# Side-chain swaps in a nanobody against a VOC family protein

The target was a VOC family protein from Alphaproteobacteria.

Target sequence: MSTPISEHEPNLEQGPNLEHVNVTVTDPARTAELMNQIFGWKTRWHGPSLQGGYTYHVGTDDSYLALYTPSDPKDVDRNSKQTGNLNHVGVVVADLEAVEAQVKAAGFTPFNHANYKPGRRFYFHDNDNIEFEIVSYS

Starting nanobody, numbered sequentially along the chain: QVQLVESGGALVQPGGSLRLSCAASGFTVSKYYIRWYRQAPGKEREWVAGMLSDGRWTSYEDSVKGRFTISRDDARNTVYLQMNSLKPEDTAVYYCNVIKSQTYWGQGTQVTVSS

Modelled complex:
Amino acid sequence: MSTPISEHEPNLEQGPNLEHVNVTVTDPARTAELMNQIFGWKTRWHGPSLQGGYTYHVGTDDSYLALYTPSDPKDVDRNSKQTGNLNHVGVVVADLEAVEAQVKAAGFTPFNHANYKPGRRFYFHDNDNIEFEIVSYS
Amino acid sequence: QVQLVESGGALVQPGGSLRLSCAASGFTVSKYYIRWYRQAPGKEREWVAGMLSDGRWTSYEDSVKGRFTISRDDARNTVYLQMNSLKPEDTAVYYCNVIKSQTYWGQGTQVTVSS
Repeated sequence: MSTPISEHEPNLEQGPNLEHVNVTVTDPARTAELMNQIFGWKTRWHGPSLQGGYTYHVGTDDSYLALYTPSDPKDVDRNSKQTGNLNHVGVVVADLEAVEAQVKAAGFTPFNHANYKPGRRFYFHDNDNIEFEIVSYS
Repeated sequence: QVQLVESGGALVQPGGSLRLSCAASGFTVSKYYIRWYRQAPGKEREWVAGMLSDGRWTSYEDSVKGRFTISRDDARNTVYLQMNSLKPEDTAVYYCNVIKSQTYWGQGTQVTVSS
């Protein structure tokens, strides 16, 4: 297909798909910029939220992170082991070493490098202590 | 080391104007969501205004909309709060803050609106 279905409509012929995850962040514009720098993701949309605050959508044509900040954000619980909390975001990439270089250039520290079937991976935490798992199967 | 230093607070008459400054060091203000808060005697600190890192979105607490304007000077690493049409209920200590790995506050600057 050379164009998106109705520009922004989901393709339901393949069943339900994970379209986005909403994550509360301290600055959605900054996180969107970092996701562009590290992953080449693009801002799909941004604007005021209906419940106050501001939102960016950053990702690909098929999926994205919805990055939300309320006007007065509070410190978030960064304990990924607390039931119901987001544990991590997994991102598949073609060139693990190239993405790792971009993670370092963005000022983050890769950790827990692993090579086990399937694929190779590493992790990093962003400015809001969101954990990313970066994996390559190639 | 992250530091925030507010200045520009003064005693002014109702209807007057002030510009507050928040000089930052140890980080680049254009990379973060910077906020102004205020705390009146006997009250909790309350959010007043904020500016996203890219400067495209600014937001204001309802009672200050149209009177207060947040701005910044990236070359001086400084955020401003222009306060016009000041009212006695604007009397407070004003703080700026940033959230990085933790929340950092300045020491505050006193604004008093009184005849």

All structures and binding changes described here were computed, and none was measured experimentally.

## CDR1 and the target's Thr69–Pro73 stretch

Step 1, R35W, sharply decreased predicted affinity. The binder's Arg35 had packed against target Pro73, whereas the tryptophan variant could not be placed reliably. A rigid indole may fit poorly where a flexible, charged chain had sat. The starting design remained the lead.

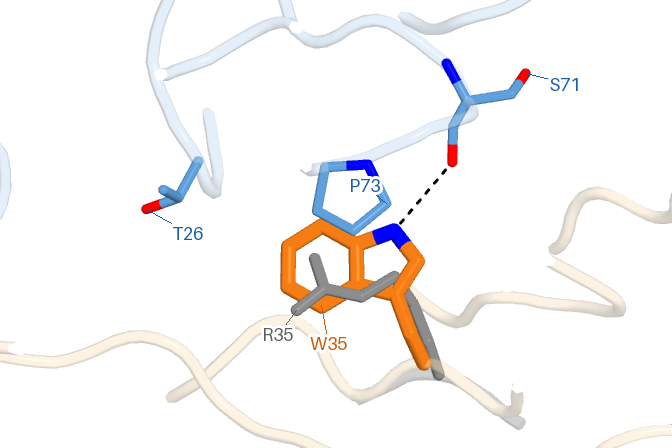
R35W near target Thr26, Ser71 and Pro73, with the old side chain gray, the new one orange and target residues blue. In every panel, a dashed line is a polar contact in that particular model; the text follows the consensus of the predictions, so the two can differ.

Step 2 combined Y33R with R56F and outperformed the start in silico, becoming the current lead. The binder's Tyr33 had hydrogen-bonded to the backbone of target Ser71. Arginine kept that bond and added others to target Thr69 and the backbones of Thr26 and Pro70, plausibly because its guanidinium group can donate in several directions. In CDR2, Phe56 packed against target His46, which Arg56 had only grazed. Either swap could have supplied the gain.

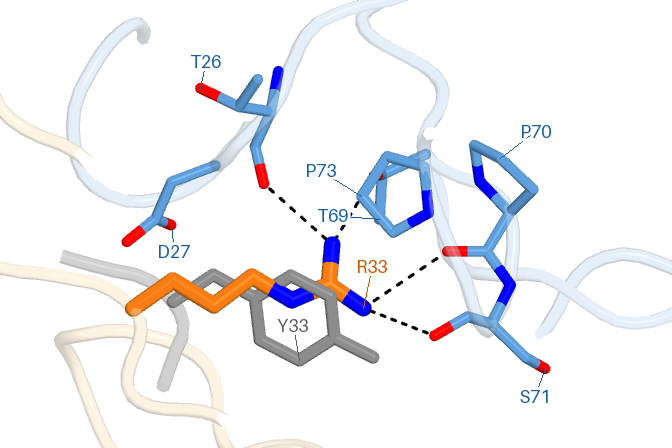
Y33R among target Thr26, Asp27, Thr69, Pro70, Ser71 and Pro73.

## CDR2 and the target's Asp27–Arg30 stretch

With R33K, L52F and F56Y in step 3, computed binding fell steeply, and the lead was kept. No dependable complex emerged. Lysine may be unable to reproduce the binder's Arg33 network, but the swaps also altered side chains that had packed on target Pro28, Tyr54 and His46.

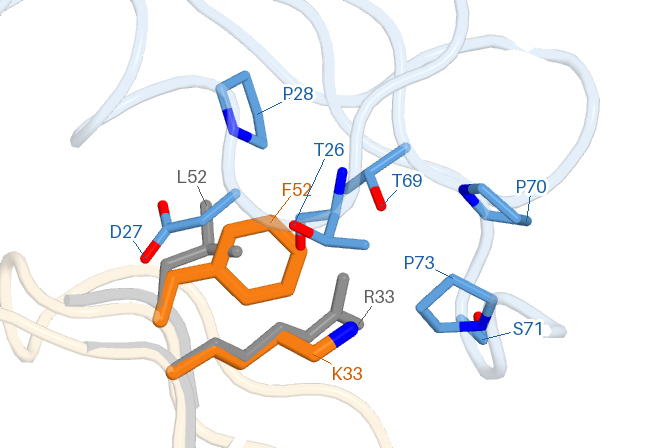
R33K and L52F, laid onto the earlier design's pose, near target Thr26, Asp27, Pro28 and Thr69–Ser71.

Step 4, comprising S53R, D54F and F56M, was computed to be highly unfavorable and was dropped. In the lead, the binder's Ser53 and Asp54 hydrogen-bonded to target Asp27 and Tyr56, respectively, while Phe56 lay against target His46. The variant's binding mode was too uncertain to show which change mattered.

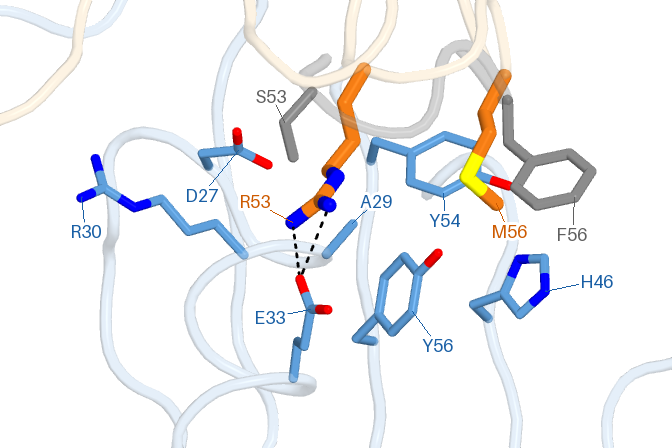
S53R and F56M near target Asp27, Ala29, Arg30, His46 and Tyr56.

Pairing S53R with K100Q in step 5 made the nanobody much less likely to bind, by the model, so neither was retained. Again the pose was uncertain. Because Lys100 in CDR3 had only brushed target Asn127, the likelier cause was putting a long arginine in place of the small serine beside target Asp27.

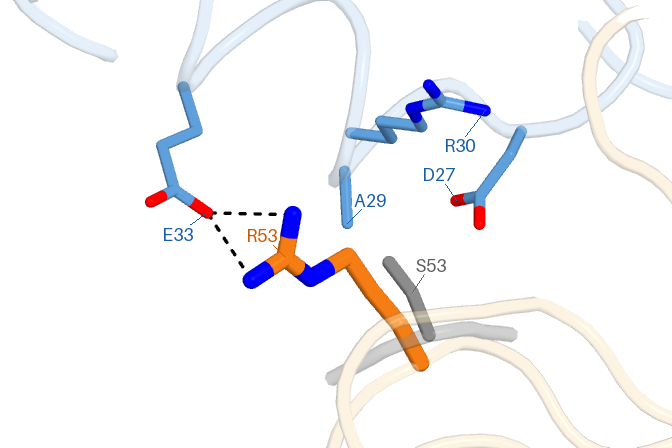
S53R beside target Asp27, Ala29, Arg30 and Glu33.

## Aromatic and aliphatic contacts in CDR1 and CDR2

In step 6, Y32W left predicted affinity essentially unchanged and was not adopted. The binder's Tyr32 had rested on target Arg30, whereas tryptophan rested on target Asn127, apparently trading one contact for another. The binder's Lys31 also came close to the like-charged Arg30.

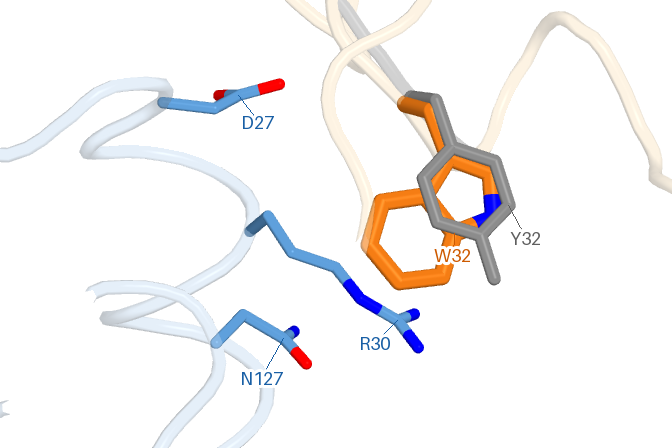
Y32W near target Asp27, Arg30 and Asn127.

The R33L and L52I variant of step 7 underperformed badly in silico and was discarded. The binder's Leu33 retained its backbone bond and packing with target Asp27, but its hydrocarbon side chain could not make arginine's hydrogen bonds. Binder Arg35 picked up the backbones of target Pro70 and Ser71, evidently without compensating. Ile52 preserved leucine's packing and added target Ala29, so position 33 was the stronger suspect.

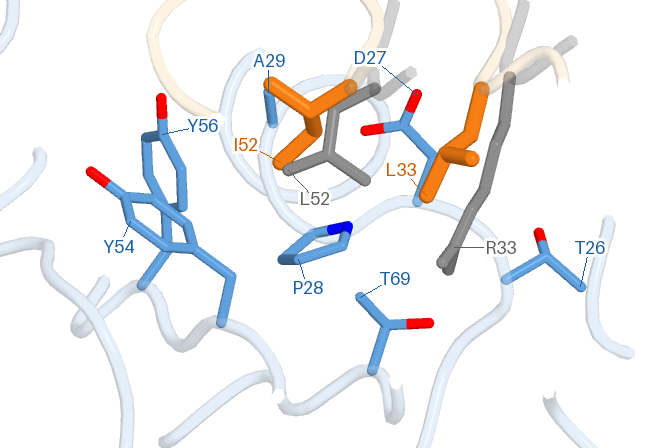
R33L and L52I near target Thr26, Asp27, Pro28, Ala29, Tyr54 and Thr69.

Computed binding went up in step 8 with S59V, which entered the current lead. The binder's Ser59, in CDR2, had scarcely reached target Ser71, whereas valine packed against it. The branched, nonpolar side chain probably filled that space more fully.

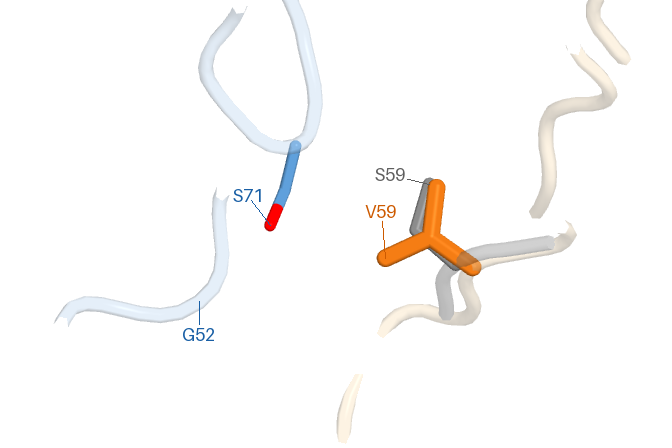
S59V near target Gly52 and Ser71.

## Binder residues around target Asp27 and Arg30

Step 9, S53T, was computed to be unfavorable, and serine stayed. Threonine kept the hydrogen bonds to target Asp27 and packed against it, but lost serine's bond to the target's Arg30 backbone. The binder's Lys31 also lost its bond to Arg30, and Arg33 lost its hold on Asp27. Even an added methyl group appeared to crowd this site.

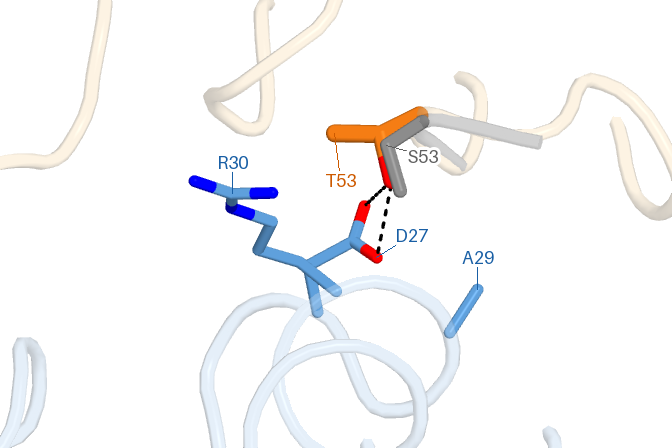
S53T beside target Asp27, Ala29 and Arg30.

Predicted affinity increased in step 10 with K31S, L52I and T103S, and all were carried forward. The binder's Ser31 kept the backbone bond to target Arg30 but gave up lysine's salt bridge to target Glu33. Ile52 packed only on target Tyr54, where leucine had also reached Asp27 and Pro28. In CDR3, Ser103 lightly touched target Asp75, while threonine had made no steady contact in the preceding lead. These contacts did not explain the gain, although removing a positive charge near Arg30 may have helped.

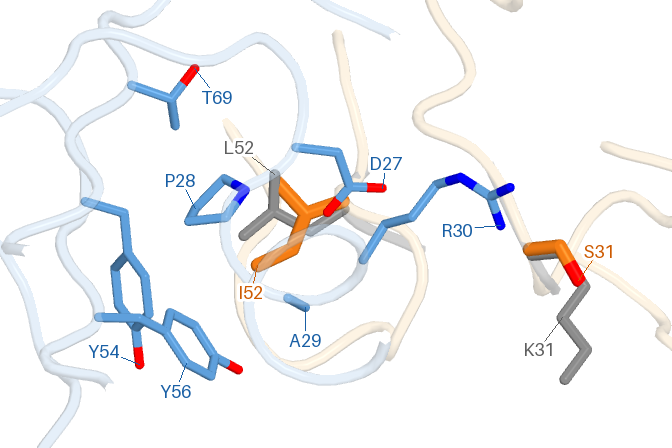
L52I and K31S near target Asp27, Pro28, Arg30 and Tyr54.

Step 11 joined Y32W with I34M, outperformed the lead in silico and replaced it. The binder's Trp32 gave up tyrosine's hydrogen bond to target Arg30 but spanned both Arg30 and Asn127 with its larger ring. Neither residue at binder position 34 made steady target contact. Since Y32W alone had been neutral in step 6, the gain may have depended on Met34 or on swaps adopted in between.

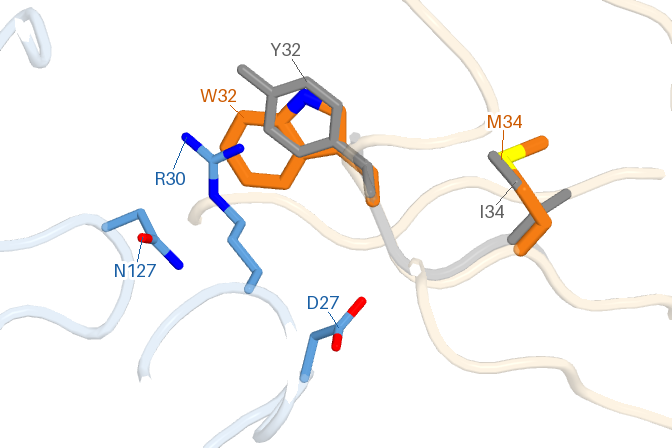
Y32W and I34M, with target Asp27, Arg30 and Asn127.

Step 12, S53G with D54N, greatly lowered predicted affinity and was set aside. Without a hydroxyl, the binder's Gly53 kept only its backbone bond to target Asp27, and Ile52 slipped off target Tyr54. Asn54 preserved aspartate's contacts with target Ala29 and Tyr56. This pointed to the missing serine, though the lost negative charge could also have mattered.

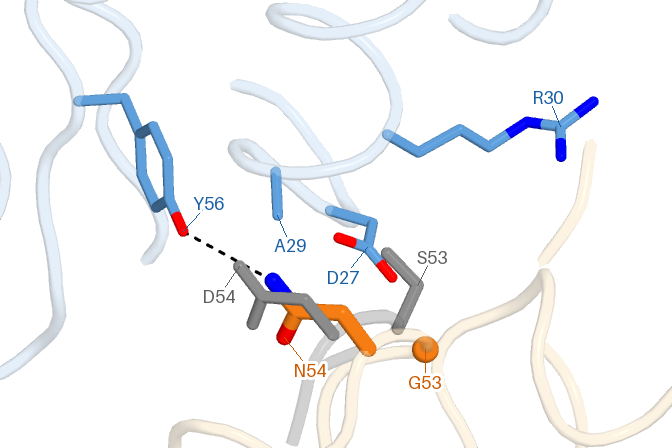
S53G and D54N near target Asp27, Ala29, Arg30 and Tyr56.

## Binder position 33 and the target loops

R33T and W57M, in step 13, were computed to be strongly unfavorable, leaving the lead unchanged. The binder's short Thr33 bonded to target Thr26 and Asp27 but no longer reached Thr69, Pro70 or Ser71. In CDR2, Met57 packed on target Pro48 and Tyr54, losing tryptophan's contacts with Gly53 and Thr69. The pose shifted, and binder Arg35 lost its salt bridge to target Asp72. Both swaps could have loosened the fit.

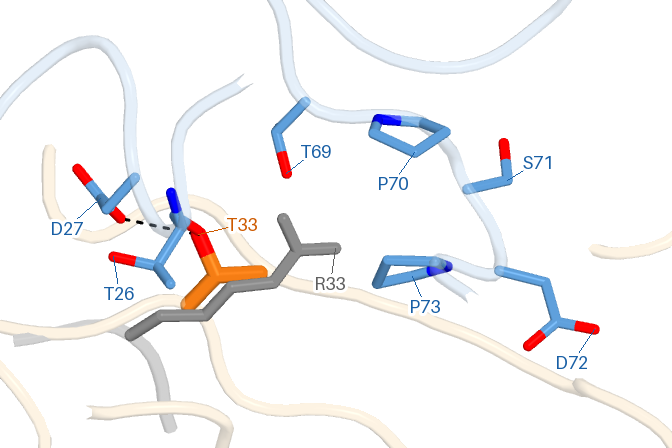
R33T among target Thr26, Asp27 and Thr69–Pro73.

Computed binding dropped markedly in step 14 with R33Y and S103Y, and neither was kept. Returning to tyrosine at binder position 33 preserved the bond to target Ser71 but forfeited those to Thr26, Thr69 and Pro70. The binder's Tyr103 bonded to the backbones of target Pro73 and Lys74, replacing a bond that Ser103 made to Asp75 in the current lead. The result fitted a preference for Arg33 without isolating it.

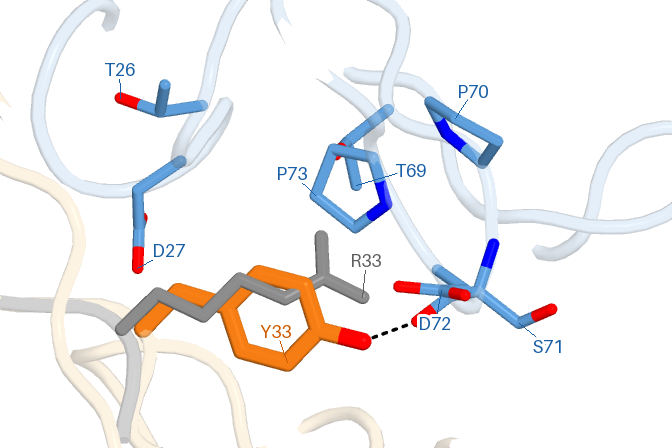
R33Y among target Thr26, Asp27 and Thr69–Pro73.

## Contacts along the target's Pro28–Arg30 helical segment

By the model, the S31D and D54L variant of step 15 was far less likely to bind, and it was dropped. The binder's Asp31 kept the backbone bond to target Arg30 but formed no salt bridge with it. Leu54 still packed on target Ala29 but could not hydrogen-bond to target Tyr56, and binder Ser53 lost its bond to Arg30. Losing these polar anchors was a plausible cause.

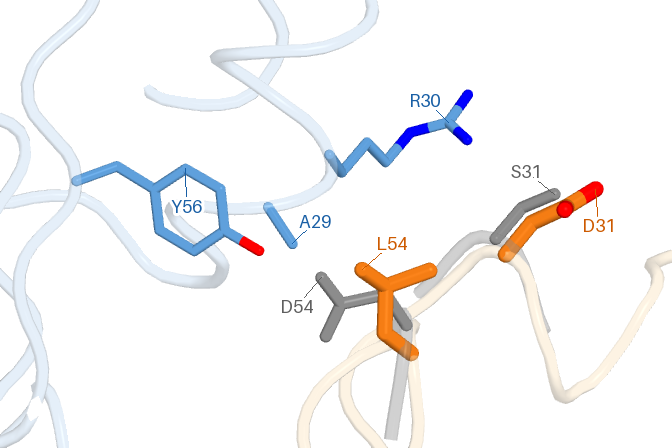
D54L and S31D near target Ala29, Arg30 and Tyr56.

Step 16, R35G with S53R, underperformed by a wide margin in silico and was not adopted. Glycine removed the binder's salt bridge to target Asp72 and its bond to the Pro73 backbone. The binder's Arg53 packed along target Asp27, Ala29 and Arg30, but lacked serine's side-chain hydrogen bonds and brought like charges together at Arg30. Both changes probably contributed.

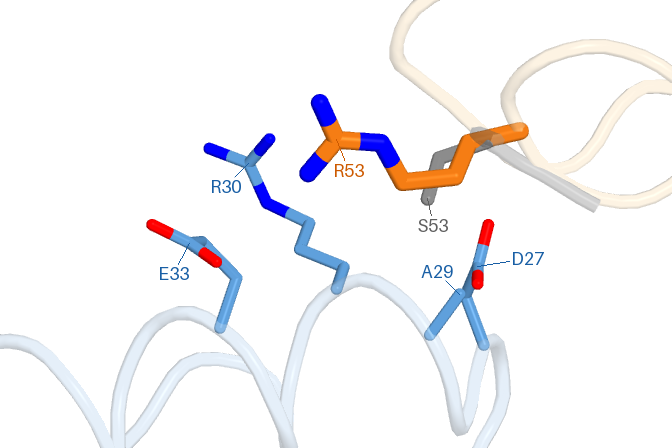
S53R beside target Asp27, Ala29, Arg30 and Glu33.

## The resulting interface

The step 11 design was the best overall, with a confidently modelled interface and much higher predicted affinity than the start. It carried K31S, Y32W, Y33R, I34M, L52I, R56F, S59V and T103S.

Final sequence: QVQLVESGGALVQPGGSLRLSCAASGFTVSSWRMRWYRQAPGKEREWVAGMISDGFWTVYEDSVKGRFTISRDDARNTVYLQMNSLKPEDTAVYYCNVIKSQSYWGQGTQVTVSS

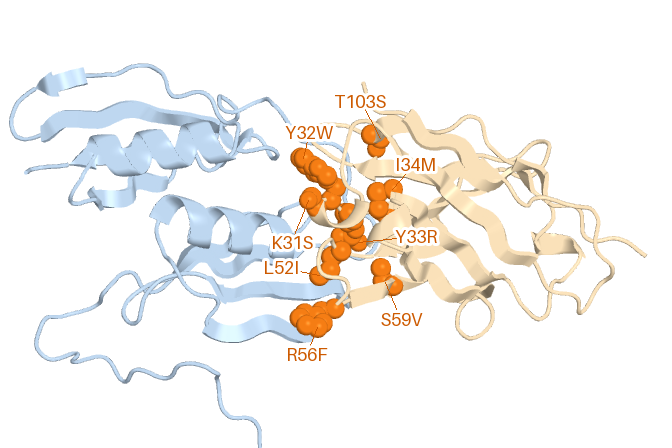
The final complex, with the target pale blue, the binder pale orange and side chains that differ from the start shown as orange spheres.

The predictions favored a polar core on the binder: Arg33 linking target Thr26 and Asp27 to Thr69–Ser71, Arg35 pairing with target Asp72, a small Ser53 hydroxyl beside target Asp27, and Asp54 bonding to target Tyr56. Around that core, the favored design packed Trp32 on target Arg30 and Asn127, Ile52 and Trp57 on target Tyr54, Phe56 on target His46 and Val59 on target Ser71. Most of these preferences came from combined swaps, though the gain from Val59 was isolated.

The predictions argued against replacing either core arginine, enlarging or removing the Ser53 side chain, or making binder position 54 hydrophobic. More tentatively, they disfavored positive charge close to target Arg30.